The starting design is a 64-residue minibinder that lays its first strand along Campylobacter FliW, a flagellar assembly protein. The strand makes backbone hydrogen bonds to the target and rests its side chains on a largely hydrophobic surface, with some help from the second strand.

Target sequence: MVNKDVYVVKGPILGFEDITKVEITPLDKFFVTMKSKQSNDEHKNTSFTLINPYILRPDYSFDVPTPYQVLLEIHDKSELRVYNMVMLNKTIEESGVNFLAPIVCNARNNLMAQIVLDPKDYVEYSQAEKISKFLGK

Starting binder: GKEDIEFINQAILFDEGDYLIVAIVKLYYEDGKLYAETPTFLYDKDDGEEYLLRESPRKEIPQN

Modelled complex:
């Protein structure tokens, strides 16, 4: 059975470099879940919460560095899906989003990478911005 | 401040019904080398409290 939600990790998830395959599925209208598809005991239950940054920050954008464009086999930017890591807290409002380490998925070929942006190049973004900052404003 | 560059990932390691066990990955540069620390916490779903379970020694993340 072919699962279109499963991605091969070409640029490692930092701190979890031995996860080479993930499944990304909707959790609700704001969040998605990224689950490890590693079968070893070390990561068999590991998952991450991600958000589509555009729902918080419509002008979110960055350049994908050329090495990652090659790794992801990018031909057309419209093929890409972008997610950002969520740091869960007591409430959604107090939860944080990392805008400096986007996860980029090529939906045409099911390749993905976590890309670390240089804060000096993206002074408007930070690593842990509360979701409440963007709600109701 | 932003004197040190830090990158944060959070993973859910286990869902124990009433509790989550989470790892918070803190990534930072020191002397041009990338390091990770991955402390784990117990997160109580009922009252929203977090309890440190395990500190982590840092490890160097290879850069090429």
């Amino acid at each position: 059975m072919v699962n279109k939600d499963v991605y091969v990790v070409k640029g490692p998830i930092l701190g979890f470099e031995d996860i080479t395959k993930v499944e990304i599925t909707p959790l609700d209208k704001f969040f998605v879940t990224m689950k490890s598809k590693q079968s070893n005991d070390e990561h068999k239950n590991t998952s991450f919460t991600l958000i589509n940054p555009y729902i918080l920050r419509p002008d979110y954008s960055f350049d994908v560095p050329t090495p990652y464009q090659v790794l992801l086999e990018i031909h057309d930017k419209s093929e890409l899906r972008v997610y950002n890591m969520v740091m869960l807290n007591k409430t959604i409002e107090e939860s944080g989003v990392n805008f400096l380490a986007p996860i980029v998925c090529n939906a045409r070929n099911n390749l993905m990478a976590q890309i670390v942006l240089d804060p000096k190049d993206y002074v408007e973004y930070s690593q842990a911005e509360k979701i409440s900052k963007f709600l109701g404003k | 401040g932003k004197e040190d560059i830090e990158f944060i990932n959070q993973a859910i390691l286990f869902d124990e019904g009433d509790y989550l066990i989470v790892a918070i990955v803190k990534l930072y540069y020191e002397d041009g080398k990338l390091y990770a620390e991955t402390p784990t916490f117990l997160y109580d779903k009922d009252d929203g409290e977090e309890y440190l379970l395990r500190e982590s020694p840092r490890k160097e993340i290879p850069q090429n």

All structures and binding outcomes here are computed predictions, with no experimental measurement behind them. Each mutant is made from the best design so far and compared with it, and swaps carry forward only where I say so.

## Mutant 1: F7S, I8D, Q10V

On the binder's first strand, Phe7 touches target Leu100, Val116 and Gln127, Ile8 touches target Met87, and Gln10 meets target Met87 and Leu88. With F7S, I8D and Q10V, the binder is predicted to bind far less avidly. No reliable pose emerges. Stripping out hydrophobic side chains and adding a charge probably suits this surface poorly, though I can't divide the blame.

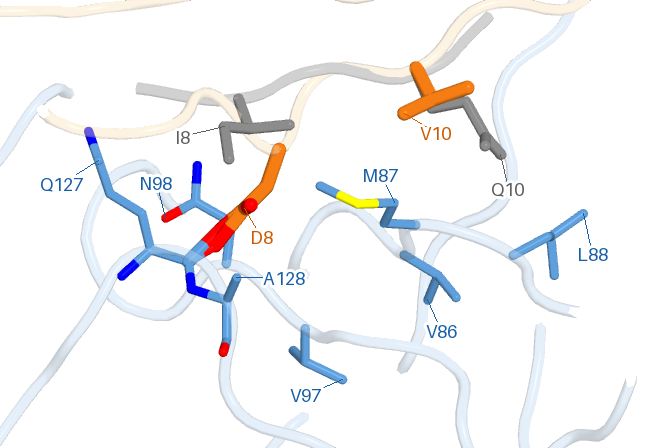
I8D and Q10V near target Met87, Leu88 and Asn98, with old side chains gray, new ones orange and target residues blue. The close-ups each come from a single predicted structure, whose polar contacts are dashed; the text goes by what most predictions agree on, which may be fewer bonds.

## Mutant 2: D47T

Binder Asp47 sits in a loop without any lasting target contact. The modelled complex bearing D47T is likely about as tight as before. The threonine only grazes target Lys90, presumably too lightly to matter.

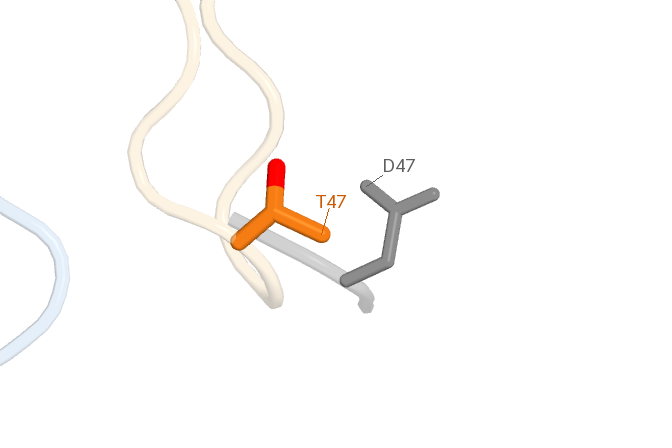
D47T, with the old binder overlaid on the new pose and no target residue near enough to draw.

## Mutant 3: E6R

Binder Glu6, on the first strand, makes only a backbone hydrogen bond to target Gln127. If I had to sum up the prediction for E6R, it'd be far better. Arg6 hydrogen-bonds to target Gln127 and the backbone of Leu100 and Leu117, and lies against target Pro119. Arginine's reach and hydrogen-bond donors probably let it use carbonyls that glutamate cannot. This swap carries forward.

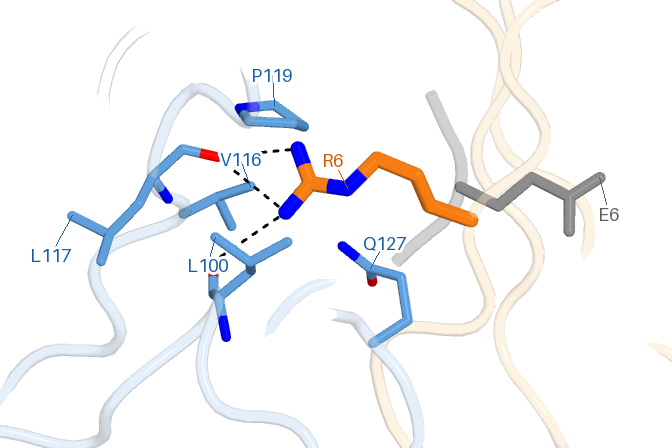
E6R among target Leu100, Leu117, Pro119 and Gln127.

## Mutant 4: K59H

Lys59, in a binder loop, forms a salt bridge with target Glu17. The predicted binding verdict on K59H: steady. Histidine leans on the same glutamate and hydrogen-bonds to it, apparently a fair trade.

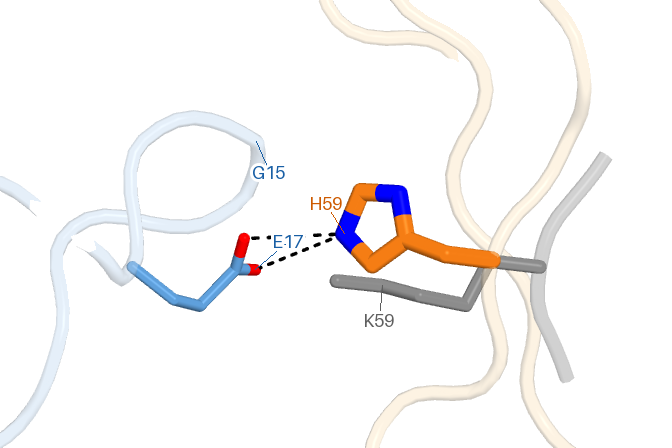
K59H beside target Gly15 and Glu17.

## Mutant 5: D46E

Binder Asp46 is a loop residue with no settled partner on the target. With D46E, the binder is expected to bind much as before. The longer side chain keeps its charge and just reaches target Lys90, which seems to add little.

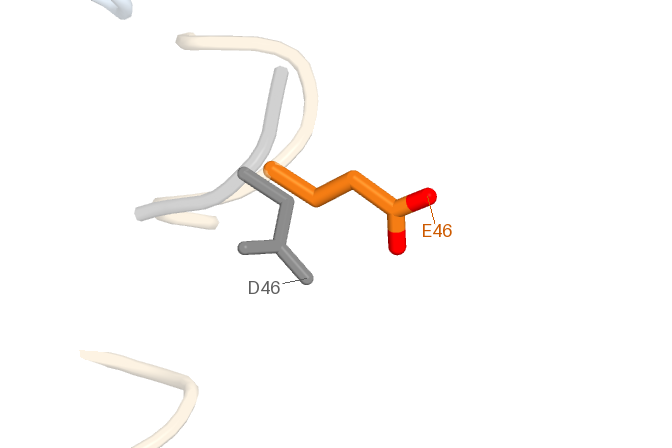
D46E, with no target residue close enough to show.

## Mutant 6: Q10S

Binder Gln10 lies across target Met87 and Leu88 and hydrogen-bonds to the latter's backbone. The complex bearing Q10S is predicted to be far looser than with the best design so far. Serine keeps only the Met87 contact, probably being too short for the rest, and binder Arg6 loses some hydrogen bonding too.

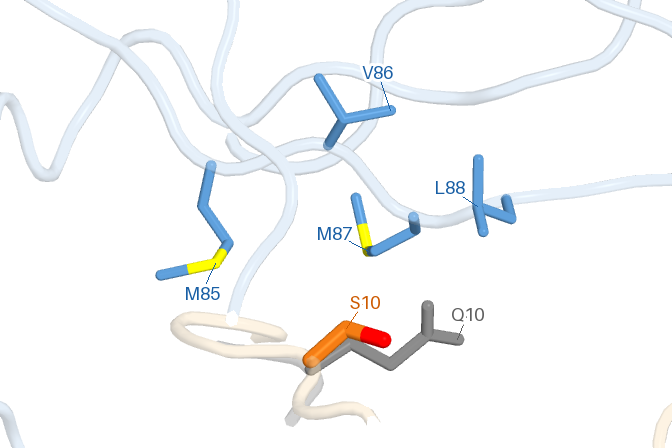
Q10S against target Met85, Met87 and Leu88.

## Mutant 7: T38S

Thr38, in a binder loop, only brushes target Gly15 and Phe16. Summed up briefly, the prediction for T38S is much worse. Serine makes no lasting contact, and binder Arg6 loses its hydrogen bonds to target Leu100, Leu117 and Gln127. The local contacts hardly explain so large an effect; perhaps threonine's methyl group helps seat the binder.

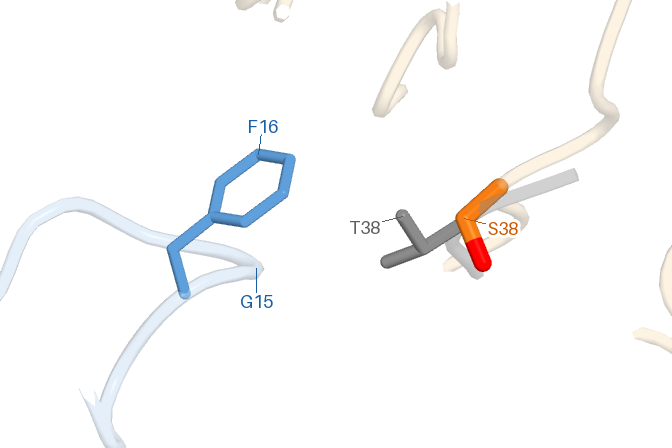
T38S next to target Gly15 and Phe16.

## Mutant 8: A11I, I12S, G48N

Binder Ala11 rests on target Phe16 and Phe48. Binder Ile12 pairs backbones with target Ser47 and touches Leu88, while binder Gly48 skims target Lys90. The computed verdict on A11I, I12S and G48N: worsened.

The pose shifts. Ile11 adds target Thr46, Ser12 keeps the pairing but trades target Leu88 for a hydrogen bond to Thr49, and Asn48 finds no partner. Crowding or lost hydrophobic contact could be responsible, but the swaps can't be separated.

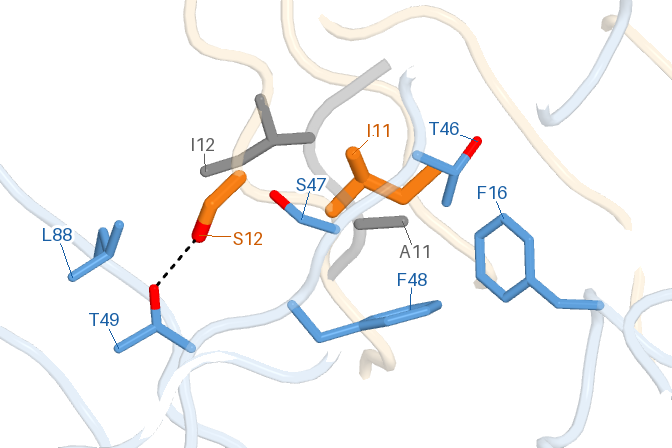
A11I and I12S near target Phe16, Ser47, Phe48, Thr49 and Leu88.

## Mutant 9: R6L, I8V, D46L

Binder Arg6 holds the target backbone at Leu100 and Leu117, binder Ile8 touches target Leu14, and binder Asp46 is free. With R6L, I8V and D46L, the binder is predicted to bind far more weakly. Leu6 merely grazes target Gln127, Val8 loses Leu14 but keeps its backbone bond to target Asn98, and Leu46 stays unengaged. I suspect the missing arginine, though this mutant doesn't isolate it.

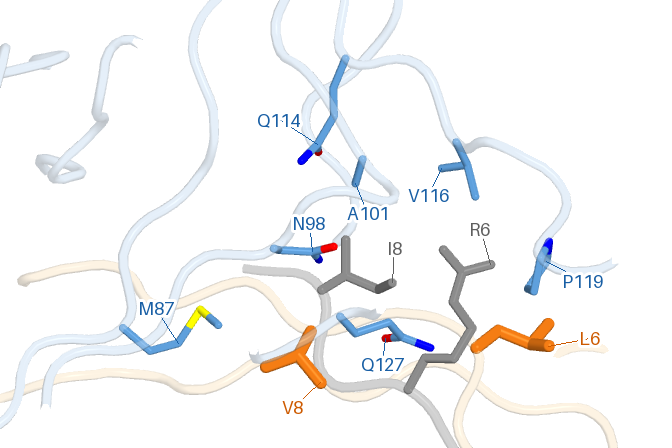
R6L and I8V near target Asn98, Val116, Pro119 and Gln127.

## Mutant 10: Y43F

Tyr43, on the binder's fourth strand, touches target Asn89 and hydrogen-bonds to the backbone there and at Lys90. The modelled complex bearing Y43F is likely tighter. Phenylalanine gives up those bonds and settles against target Leu88 and Asn89, which suggests that nonpolar packing is worth more here than the hydroxyl. Y43F joins E6R in the best design so far.

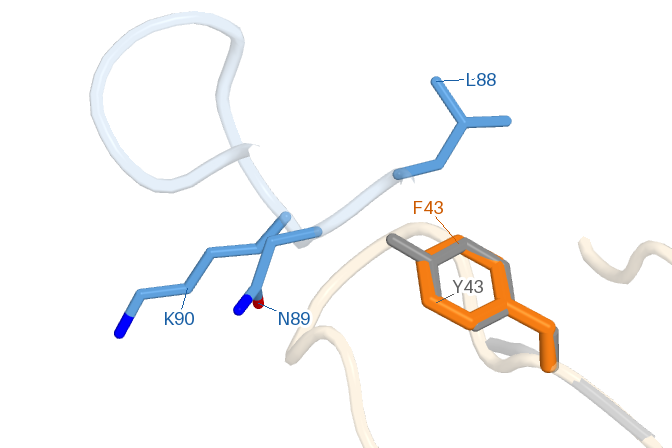
Y43F beside target Leu88, Asn89 and Lys90.

## Mutant 11: N9Y

Binder Asn9, in the first strand, hydrogen-bonds to target Gln114 and the Leu14 backbone, and touches Met85. My short summary of the N9Y prediction would be far worse. Tyrosine gains target Phe48 but drops the Gln114 bond, and binder Arg6 lets go of the target backbone. The ring is probably too bulky for a site that suits a small amide.

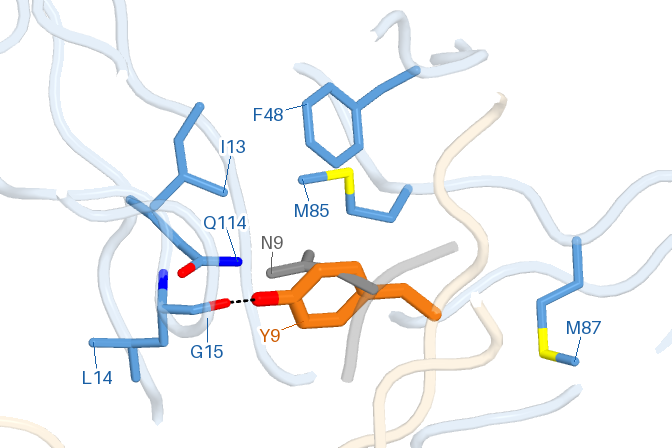
N9Y among target Leu14, Phe48, Met85 and Gln114.

## Mutant 12: D47T

In the best design so far, binder Asp47 lightly touches target Lys90. The predicted verdict on D47T in this setting: steady. Threonine makes the same glancing contact, so the charge appears dispensable.

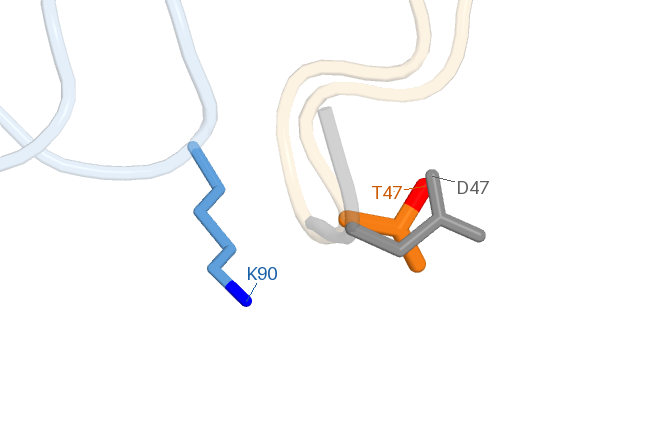
D47T near target Lys90.

## Mutant 13: R6E

This swap puts glutamate back where binder Arg6 reaches target Leu100, Leu117, Pro119 and Gln127. With R6E, the binder is expected to bind much less avidly. Glu6 has only a backbone bond to Gln127. That mirrors mutant 3 and supports the idea that this site wants a long hydrogen-bond donor.

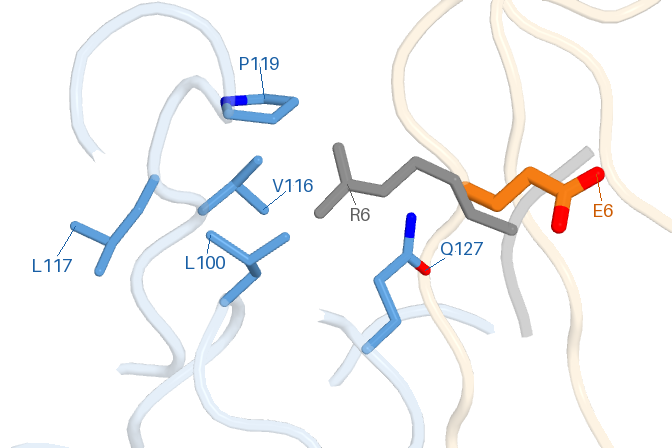
R6E among target Leu100, Leu117, Pro119 and Gln127.

## Mutant 14: F14E

Binder Phe14, late in the first strand, began against target Asn45 but now has no persistent contact. The complex bearing F14E is predicted to be about as tight as before. Glutamate hydrogen-bonds to Asn45, perhaps gaining little because water competes for such bonds.

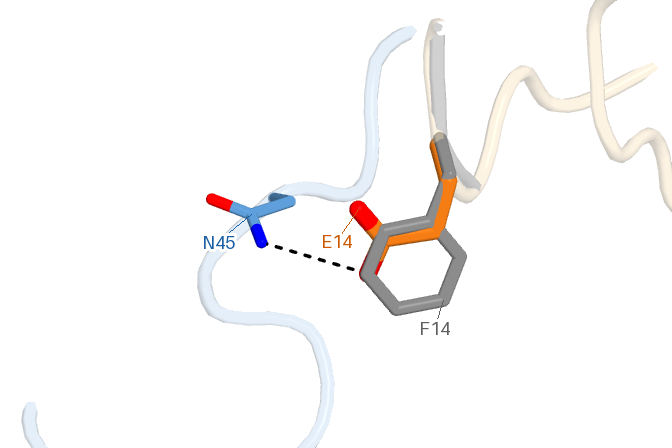
F14E beside target Asn45.

## Mutant 15: K26L, D47T, E50Y

Binder Lys26 and Glu50, on the second and fifth strands, have no regular target partners, and binder Asp47 grazes target Lys90. In a word, the prediction for K26L, D47T and E50Y is better.

Tyr50 lies on target Met87 and hydrogen-bonds to the Leu88 backbone, while Leu26 stays unengaged and Thr47 still grazes Lys90. Binder Phe7 gains target Met85 and Met87 as binder Gln10 loses its packing. The tyrosine offers a plausible explanation, but neither it nor K26L is tested alone. All three swaps carry forward.

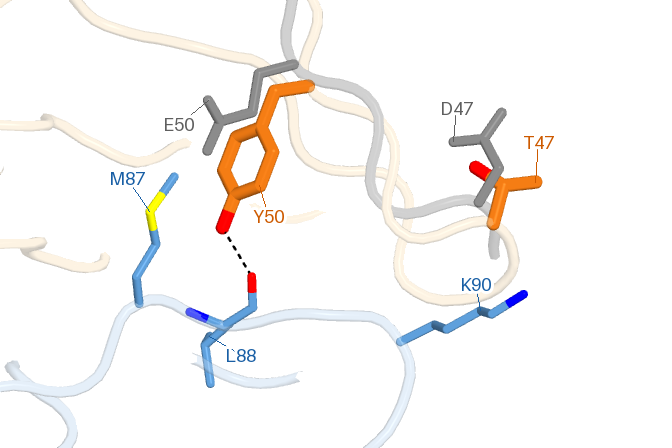
E50Y and D47T near target Met87, Leu88 and Lys90.

## Mutant 16: G48W

Gly48, on the binder's fifth strand, just skims target Asn89 and Lys90. The computed verdict on G48W: greatly worsened. Tryptophan covers target Leu88, Asn89 and Lys90, but binder Phe43 loses Leu88, and binder Phe7 comes off target Met85 and Asn98. The large ring seems to displace better contacts than it makes.

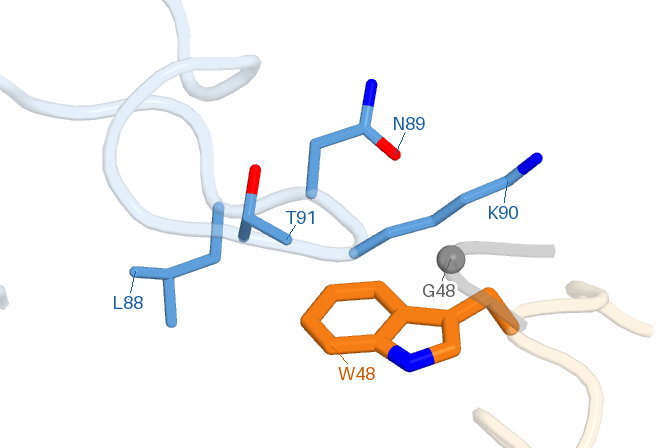
G48W against target Leu88, Asn89 and Lys90.

## Mutant 17: K45Q, T47E, G48Y

Binder Lys45, Thr47 and Gly48 all brush target Lys90, and the glycine also brushes target Asn89. With K45Q, T47E and G48Y, the binder is predicted to bind less avidly. Gln45 and Glu47 lose touch with the target, while Tyr48 presses on Asn89 and Lys90. Bulk in place of glycine may again be the trouble, though the other swaps could contribute.

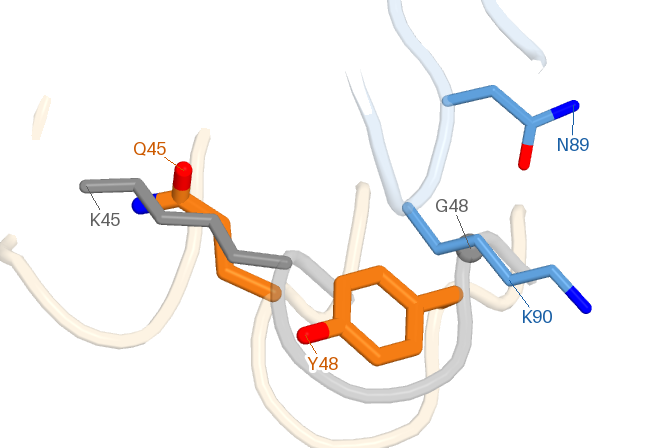
G48Y and K45Q near target Asn89 and Lys90.

## What FliW wants from a binder

The best design overall is mutant 15, which carries E6R, K26L, Y43F, D47T and E50Y. Its interface is confidently modelled, and it is predicted to bind far better than the start.

Final binder: GKEDIRFINQAILFDEGDYLIVAIVLLYYEDGKLYAETPTFLFDKDTGEYYLLRESPRKEIPQN

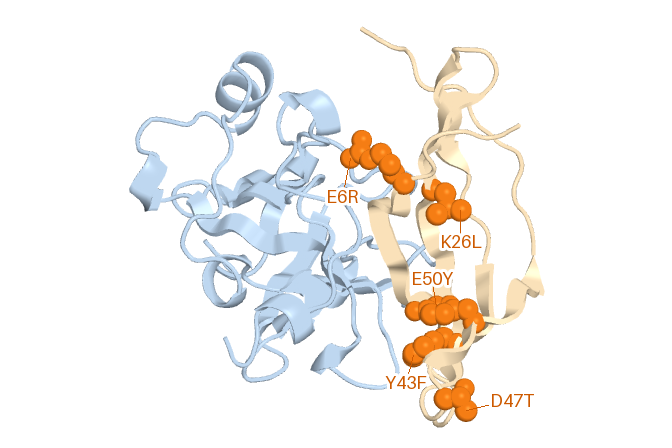
The whole final complex, with the target pale blue, the binder pale orange and side chains that differ from the start as orange spheres.

The predictions favor a first strand held by backbone hydrogen bonds to target Ser47 and Asn98. Along it, they want arginine at binder position 6 to reach the target backbone at Leu100 and Leu117, a compact asparagine at 9 for target Gln114, and the longer glutamine at 10 for the target's Leu88 backbone. Binder Phe7, Ile8, Ala11 and Ile12 supply the hydrophobic packing, although they are only ever changed in combination.

Beside that strand, the predictions favor aromatic rings against target Met87 and Leu88: phenylalanine at binder position 43 and, less certainly, tyrosine at 50. Binder Thr38 and Gly48 are best kept despite their light contacts, while positions 14, 46, 47 and 59 tolerate the single swaps tried. The models argue against glutamate at 6, trimming 10 or 38 to serine, and large rings at 9 or 48, where added contacts appear to cost more valuable ones.